Editing an antibody against a bacterial JAB domain-containing protein

The target was a bacterial JAB domain-containing protein, or possibly one domain of it: MKLSKKIKDAIIKHRDACLPRECCGLIVGSMYVPCDNIASEGFELCPKSYVQAARQGAIRAVVHSHPDGDCMPSDMDRAQMRLHGVPWVIVGQNGDFGVYGAGGEND

The starting binder was an antibody Fv: VH: EVQLVQSGAEVKKPGSSVKVSCKASGYTFTRALIHWVRQAPGQGLEWIGEILPLFDAANYNQKFKDRATLTVDKSTSTAYMELSSLRSEDTAVYYCARNGFYDDGGSGMDIWGQGTLVTVSS VL: DIQMTQSPSSVSASVGDRVTITCKASQGISNYLAWYQQKPGKSPKLLIYAAGNLASGVPSRFSDSGSGTDFTLTISSLQPEDFATYFCQQSGGDPLTFGGGTKVEIK

The two are predicted to dock like this:
């Protein structure tokens, strides 16, 4: 899965708006849709915001940020990737992107 | 081919519950919303709610929030709608419908189940 | 709730006629409008999504126009298979709501 400049720019804009907290969202069709992170640390789904994002089309990936770290998945992130069985995107502090398959392995 | 196949017609007494199933095939079940919509005889369409199977996340029309429960079974690609405390005005055809797969951002229910008639009579 | 006011409630028309159906939202819904066709005893069929996008396999005689609150479905030259009831549906707000329908009948 390759990320367009449009998607990357939207993710970074959302990450910056959410600092110091993690941002989260979905890649739906050809666009990034910001969602609400209800966790004080890490990320936790806001069910309503994810459901409303999914109205716009098929979910292609789940996205979250590491505002104080690199784009590598934690053990918790890898567990979530396996649990949900969907591609995952992590943006790091430096604006680098990691794109991972459904099992949390590098693609 | 993409299909949503629903369970058969049901006749229920007032005060009871009904659970309608909707089995999906031909696409990745977890990636699209399933909507539930009903149509009373000679009436228009009424949205009950929606569920995102990926996260087991449901959103309800407030009219139904106290009585409707939407669930999924990912292992069988099946969505369920349960409606409790049935009344005669709940007599309707109940549909499941998939939210469409749109590349450029879209909204619409592109695949519908065949419908399940639920009749509530004393 | 966003009320969808659809008119007319019925229209009597001949094969070859141009048929126009209107749908008005009680508040702005951007382009989050869909049109459906329903024949007696059948499930609805999606015609148009996101106002202006023709669903797969739908003939080009179907089109729509509008945005915000006022929307129009047009059948440019009515065919025998087009005698049905037509519904609009908004997804710009919660709950999702449908128009009351327009029955297109043989004159």
């Amino acid at each position: 899965m390759k990320l367009s400049k449009k998607i990357k720019d939207a993710i970074i804009k959302h990450r910056d708006a959410c600092l110091p907290r993690e941002c989260c969202g979905l890649i739906v069709g050809s666009m990034y849709v910001p969602c609400d992170n209800i966790a004080s640390e890490g990320f936790e789904l806001c069910p309503k915001s994810y459901v409303q994002a999914a109205r716009q089309g098929a979910i292609r990936a789940v996205v979250h940020s590491h505002p104080d770290g690199d784009c590598m998945p934690s053990d918790m992130d890898r567990a979530q990737m396996r649990l949900h069985g969907v591609p995952w995107v992590i943006v790091g502090q430096n604006g680098d992107f990691g794109v991972y398959g459904a099992g949390g392995e590098n693609d | 081919e993409v299909q949503l196949v629903q369970s058969g017609a049901e006749v229920k007494k007032p005060g009871s519950s009904v659970k309608v199933s909707c089995k999906a095939s031909g696409y990745t079940f977890t990636r699209a919303l399933i909507h539930w919509v009903r149509q009373a005889p000679g009436q228009g369409l009424e949205w009950i709610g929606e569920i995102l199977p990926l996260f087991d996340a449901a959103n309800y029309n407030q009219k139904f929030k106290d009585r409707a429960t939407l669930t999924v079974d990912k292992s069988t690609s099946t969505a369920y709608m349960e409606l409790s405390s049935l009344r005669s005005e709940d007599t309707a055809v109940y549909y499941c419908a998939r939210n469409g797969f749109y590349d450029d951002g879209g909204s619409g229910m592109d695949i519908w189940g065949q419908g399940t008639l639920v009749t509530v009579s004393s | 709730d966003i009320q969808m006011t659809q008119s007319p409630s019925s229209v009597s028309a001949s094969v070859g006629d141009r048929v126009t159906i209107t749908c008005k939202a009680s508040q702005g819904i951007s382009n989050y409008l869909a049109w459906y066709q329903q024949k007696p005893g059948k499930s609805p069929k999606l015609l148009i999504y996101a106002a202006g996008n023709l669903a797969s396999g739908v003939p080009s005689r179907f089109s729509d126009s509008g945005s915000g609150t006022d929307f129009t479905l047009t059948i440019s030259s009515l065919q025998p298979e087009d005698f049905a009831t037509y519904f609009c549906q908004q997804s710009g707000g919660d709950p999702l709501t449908f128009g009351g329908g327009t029955k297109v009948e043989i004159k």

Heavy-chain residues carry the prefix H:, light-chain residues L:, and target residues no prefix, with numbering sequential along each chain. All structures and binding effects here, however plausible, were computed rather than measured.

The site comprised a helix spanning P47 to Q56, the following loop through I59, and nearby residues including S30, L45, V62, H84 and V86. The antibody's CDR-H2 loop covered a largely hydrophobic patch around Y50, while H:E50 and L:D94 formed salt bridges with R55. Each mutant was built from the best design so far, the incumbent, and compared with it.

H:L52I altered a CDR-H2 leucine that rested against Y50, A54 and I59. Predicted affinity went down. Isoleucine touched V51 and A54 but left Y50 and I59, suggesting that branching nearer the backbone suited this surface less well, even at equal size.

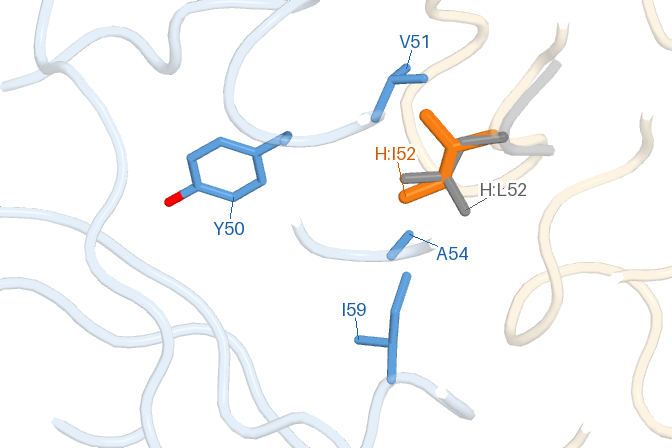
H:L52I beside Y50, V51, A54 and I59, with the old side chain gray, the new one orange and target residues blue. The close-ups each come from a single predicted structure, whose polar contacts are dashed; only those that persist from model to model count as bonds in the text.

H:S107R replaced a CDR-H3 serine that only grazed R55. Engagement with the target was predicted to strengthen, and the mutant became the incumbent. Arginine lay against Q56 and H:Y102 gained contact with G57, although H:L52 left I59 and H:G106 lost its backbone hydrogen bond to Q56. The longer side chain may have helped by reaching the end of the helix.

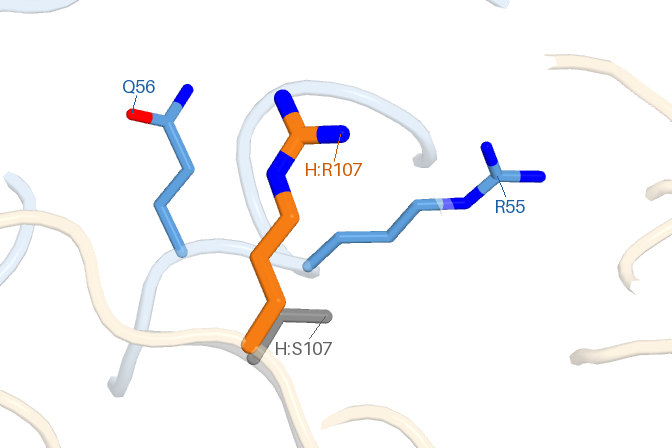
H:S107R beside R55 and Q56.

H:F101L/H:G106Y changed a CDR-H3 phenylalanine lying on A58 and a glycine that skimmed R55, Q56 and G57. The computed affinity trailed the incumbent's. Leucine still touched A58, but tyrosine made little contact, and neighbouring residues lost interactions with S30, Q56 and G57. Either edit could have shifted the loop.

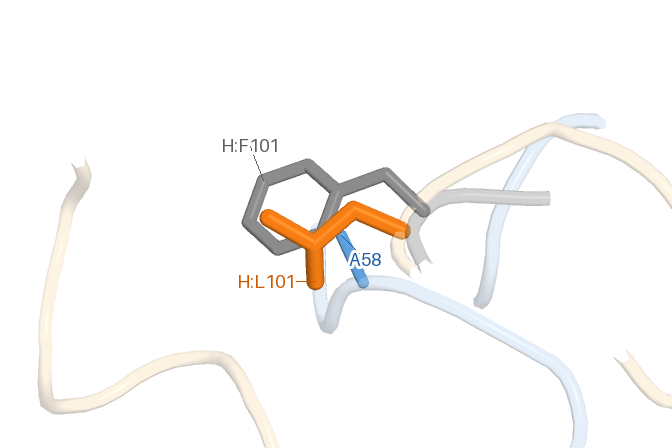
H:F101L beside A58.

H:L33S/H:R107S replaced a CDR-H1 leucine touching V51, A54 and R55, along with the arginine against Q56. Predicted affinity fell sharply. H:S33 made no lasting contact, while H:S107 settled on R55. Removing hydrophobic cover from the helix probably hurt, but the mutant also reversed an earlier gain, so the costs could not be separated.

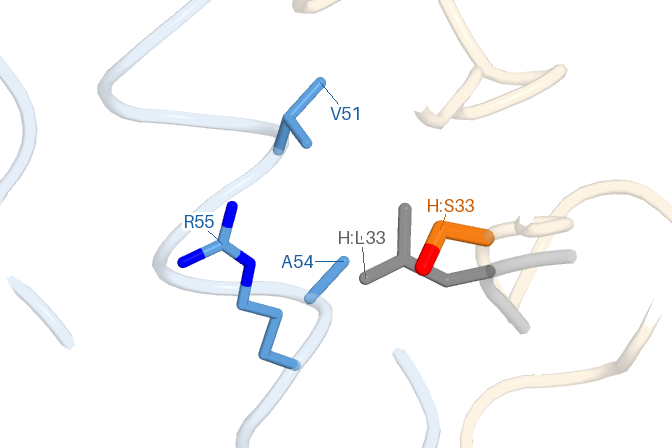
H:L33S beside V51, A54 and R55.

H:Y102Q exchanged a CDR-H3 tyrosine that leaned on Q56 and G57. Modelled binding strengthened, and the edit was carried forward. Glutamine had no stable contact itself, but H:G106 and H:R107 made backbone hydrogen bonds with Q56 and R55, respectively. Removing the ring may have let the loop sit better against the helix, outweighing lost contacts from H:D103 to S30 and from L:L96 to R55.

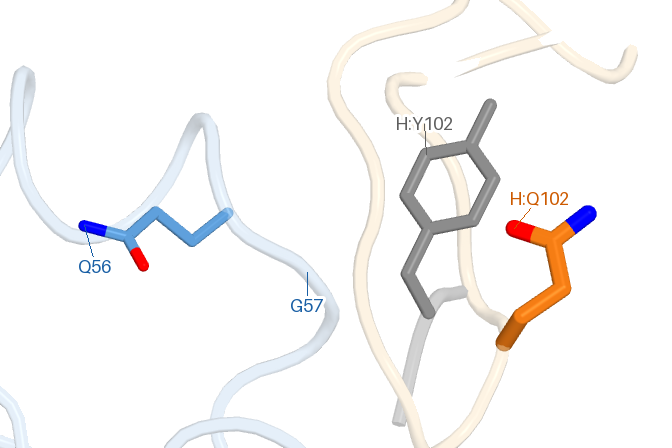
H:Y102Q beside Q56 and G57.

H:G100Q added a side chain to a CDR-H3 glycine that brushed G57 and A58. The expected affinity lay far below the incumbent's. The mutant could not be placed reliably on the target, leaving its contacts unknown. This position may need glycine's small size or backbone freedom.

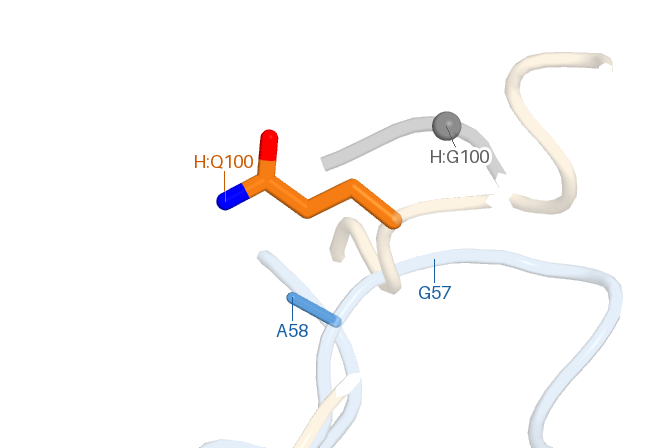
H:G100Q laid onto the earlier design's pose, beside G57 and A58.

H:N99E/H:R107S changed CDR-H3 residues that both touched R55. The asparagine hydrogen-bonded to the backbone of A54 and R55, and the arginine's backbone bonded to that of R55. Predicted affinity dropped steeply. Glutamate still touched R55, serine made only faint contact, and those hydrogen bonds vanished. An acid near R55 might look attractive, but no new salt bridge appeared, and a carboxylate cannot donate hydrogen bonds as an amide does. Either edit may have contributed.

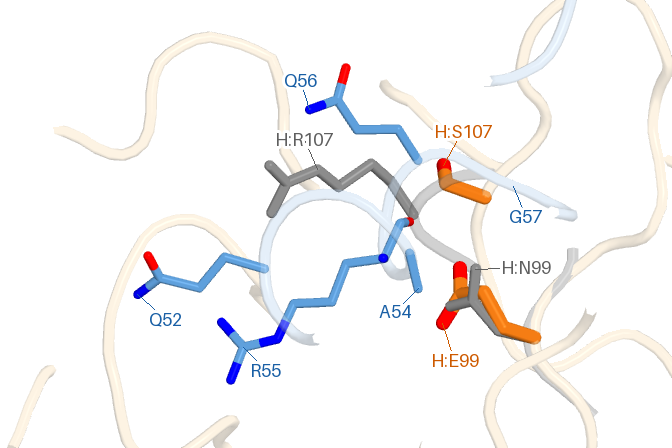
H:N99E/H:R107S beside Q52, A54, R55, Q56 and G57.

H:L33V shortened the CDR-H1 leucine, which by then rested on A54 and R55. Engagement was predicted to fade markedly. Valine touched V51 and A54 but missed R55, and CDR-H3 lost hydrogen bonds to the backbone of A54, R55 and Q56, despite new packing elsewhere. As the serine mutant had also suggested, leucine's reach seemed to help seat the helix.

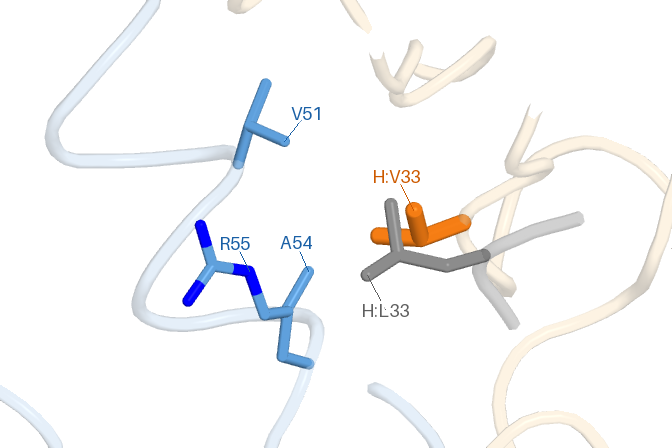
H:L33V beside V51, A54 and R55.

H:G105S/L:D94W replaced a CDR-H3 glycine grazing Q56 and the CDR-L3 aspartate that formed a salt bridge with R55. The computed affinity fell well short of the incumbent's. No dependable bound arrangement emerged. The lost charge, tryptophan's bulk and reduced loop flexibility were all possible causes.

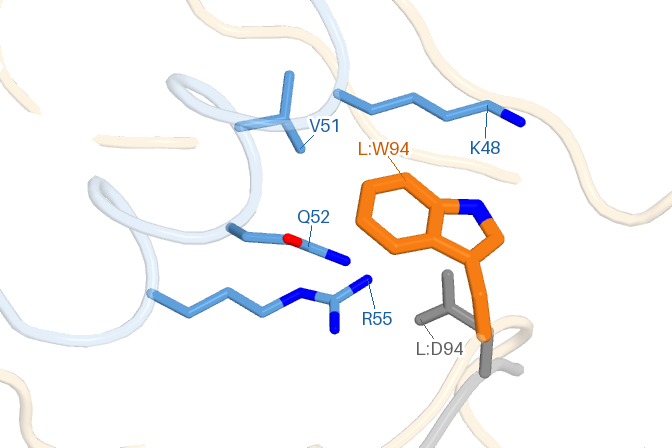
L:D94W beside K48, V51, Q52 and R55.

H:F55M swapped a CDR-H2 phenylalanine nestled against L45, Y50 and H84. Predicted affinity declined. Methionine retained only Y50, and CDR-H3 lost hydrogen bonds to S30 and R55. A flexible chain probably covered this patch less well than a broad ring.

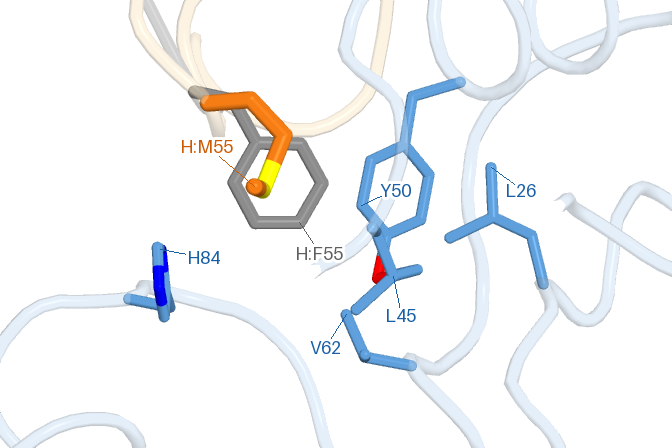
H:F55M beside L26, L45, Y50, V62 and H84.

H:A57L/L:P95I changed a CDR-H2 alanine touching P47 and a CDR-L3 proline with no regular target contact. Modelled engagement intensified, and both edits entered the incumbent. Leucine spanned L45, P47 and Y50, while isoleucine stayed off the target. Among other shifts, H:L52 regained I59, H:K74 hydrogen-bonded to H84, and L:D94 lost its salt bridge with R55. Fuller hydrophobic packing was a plausible cause, though an indirect effect of L:P95I could not be excluded.

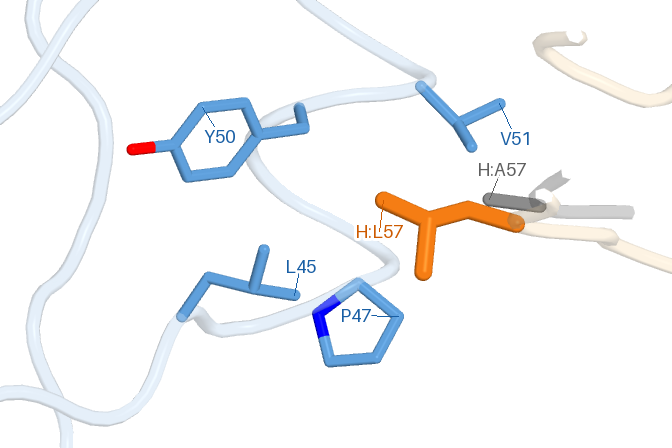
H:A57L beside L45, P47, Y50 and V51.

H:N99T/H:F101P replaced the asparagine bonded to the backbone of A54 and R55, and the phenylalanine on A58. The predicted affinity exceeded the incumbent's, and both edits were kept. Threonine touched R55 without those hydrogen bonds, and proline merely brushed G57 and A58. However, H:Q102 now reached V28 and M31 and hydrogen-bonded to the S30 backbone. Together the edits may have reshaped CDR-H3, with the benefit appearing at a neighbour.

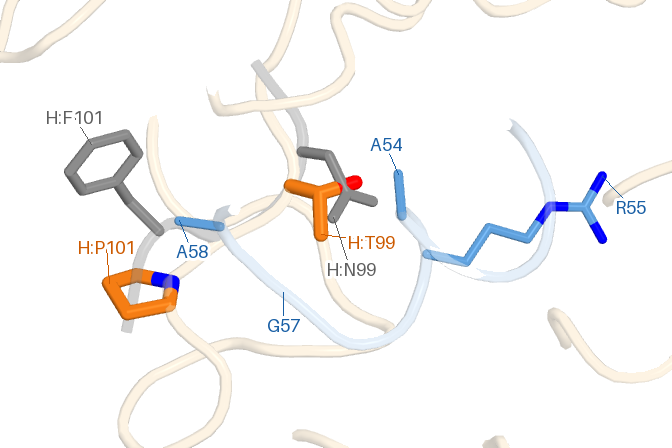
H:N99T/H:F101P beside A54, R55, G57 and A58.

H:L54F enlarged a CDR-H2 leucine that touched I59, H84 and V86 and bonded to H84 through its backbone. Predicted affinity went far down. Phenylalanine traded I59 for V62 and kept the rest, while L:Y32 lost a hydrogen bond to Q56. The ring may have been too bulky, but these modest changes did not explain so large a loss.

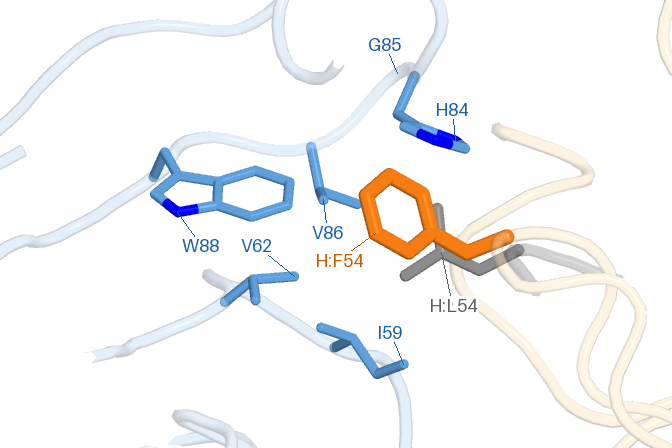
H:L54F beside I59, V62, H84, G85, V86 and W88.

H:F55I replaced the phenylalanine then lying against Y50, V62 and H84. Modelled binding weakened greatly. Isoleucine touched P47 and Y50 but missed V62 and H84, and H:L54 lost its hydrogen bond to H84. Like methionine, it apparently could not bridge Y50 and H84 as the ring did.

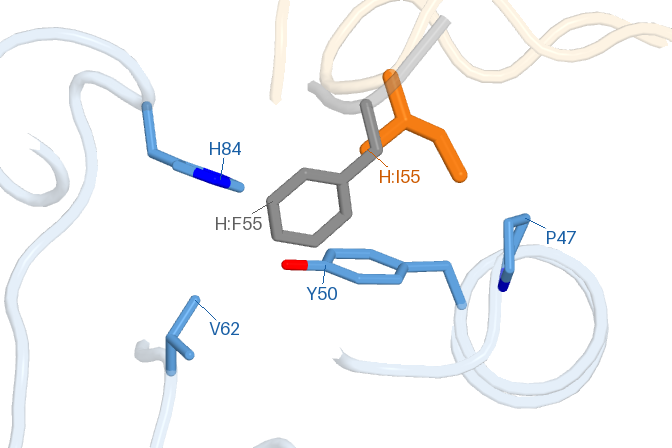
H:F55I beside P47, Y50, V62 and H84.

L:S91T/L:L96G changed a CDR-L3 serine that skimmed R55 and a leucine pressed against it. The expected affinity trailed the incumbent's by a wide margin. Threonine remained at the fringe of R55, glycine lost the contact, and H:Q102 left V28. Removing leucine's support was the likelier cause, although neither edit was tried alone.

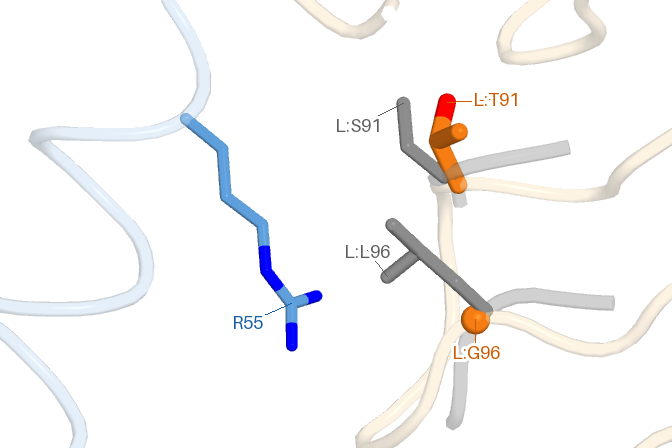
L:S91T/L:L96G beside R55.

The best design overall carried H:A57L/H:N99T/H:F101P/H:Y102Q/H:S107R/L:P95I. Its interface was modelled with confidence, and it was predicted to bind far better than the starting antibody.

Its sequence was: VH: EVQLVQSGAEVKKPGSSVKVSCKASGYTFTRALIHWVRQAPGQGLEWIGEILPLFDLANYNQKFKDRATLTVDKSTSTAYMELSSLRSEDTAVYYCARTGPQDDGGRGMDIWGQGTLVTVSS VL: DIQMTQSPSSVSASVGDRVTITCKASQGISNYLAWYQQKPGKSPKLLIYAAGNLASGVPSRFSDSGSGTDFTLTISSLQPEDFATYFCQQSGGDILTFGGGTKVEIK

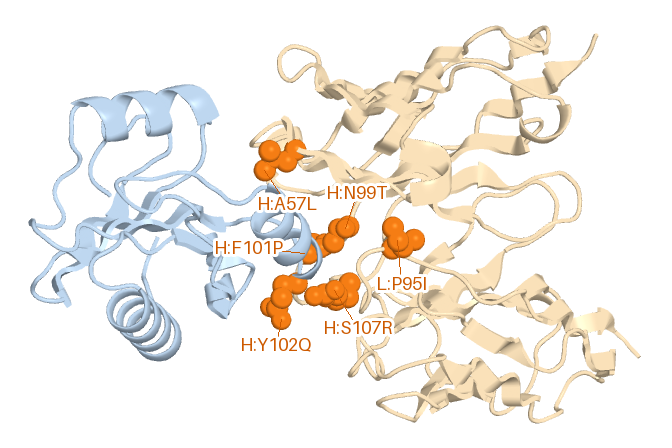
The final complex, with the target pale blue, the binder pale orange and side chains that differ from the start as orange spheres.

For this target, the predictions favoured closely fitted hydrophobic side chains over the helix and the patch beside it: leucine at H:33, H:52 and H:54, and phenylalanine at H:55. Other hydrophobic residues tried there fared worse, so shape appeared to matter. H:57 had room for leucine, which was favoured alongside L:I95.

Around R55, the favoured design kept the acid H:E50 and the nonpolar L:L96, with L:D94 pairing with K48 and the long H:R107 lying along R55 and Q56. In the rest of CDR-H3, the predictions preferred glycine at H:100 and a polar glutamine at H:102, which reached the S30 region once H:T99 and H:P101 were present. They argued against shortening H:L33, enlarging H:L54 or H:G100 and removing the ring of H:F55. Less directly, through paired edits, they also discouraged stripping away the side chains around R55.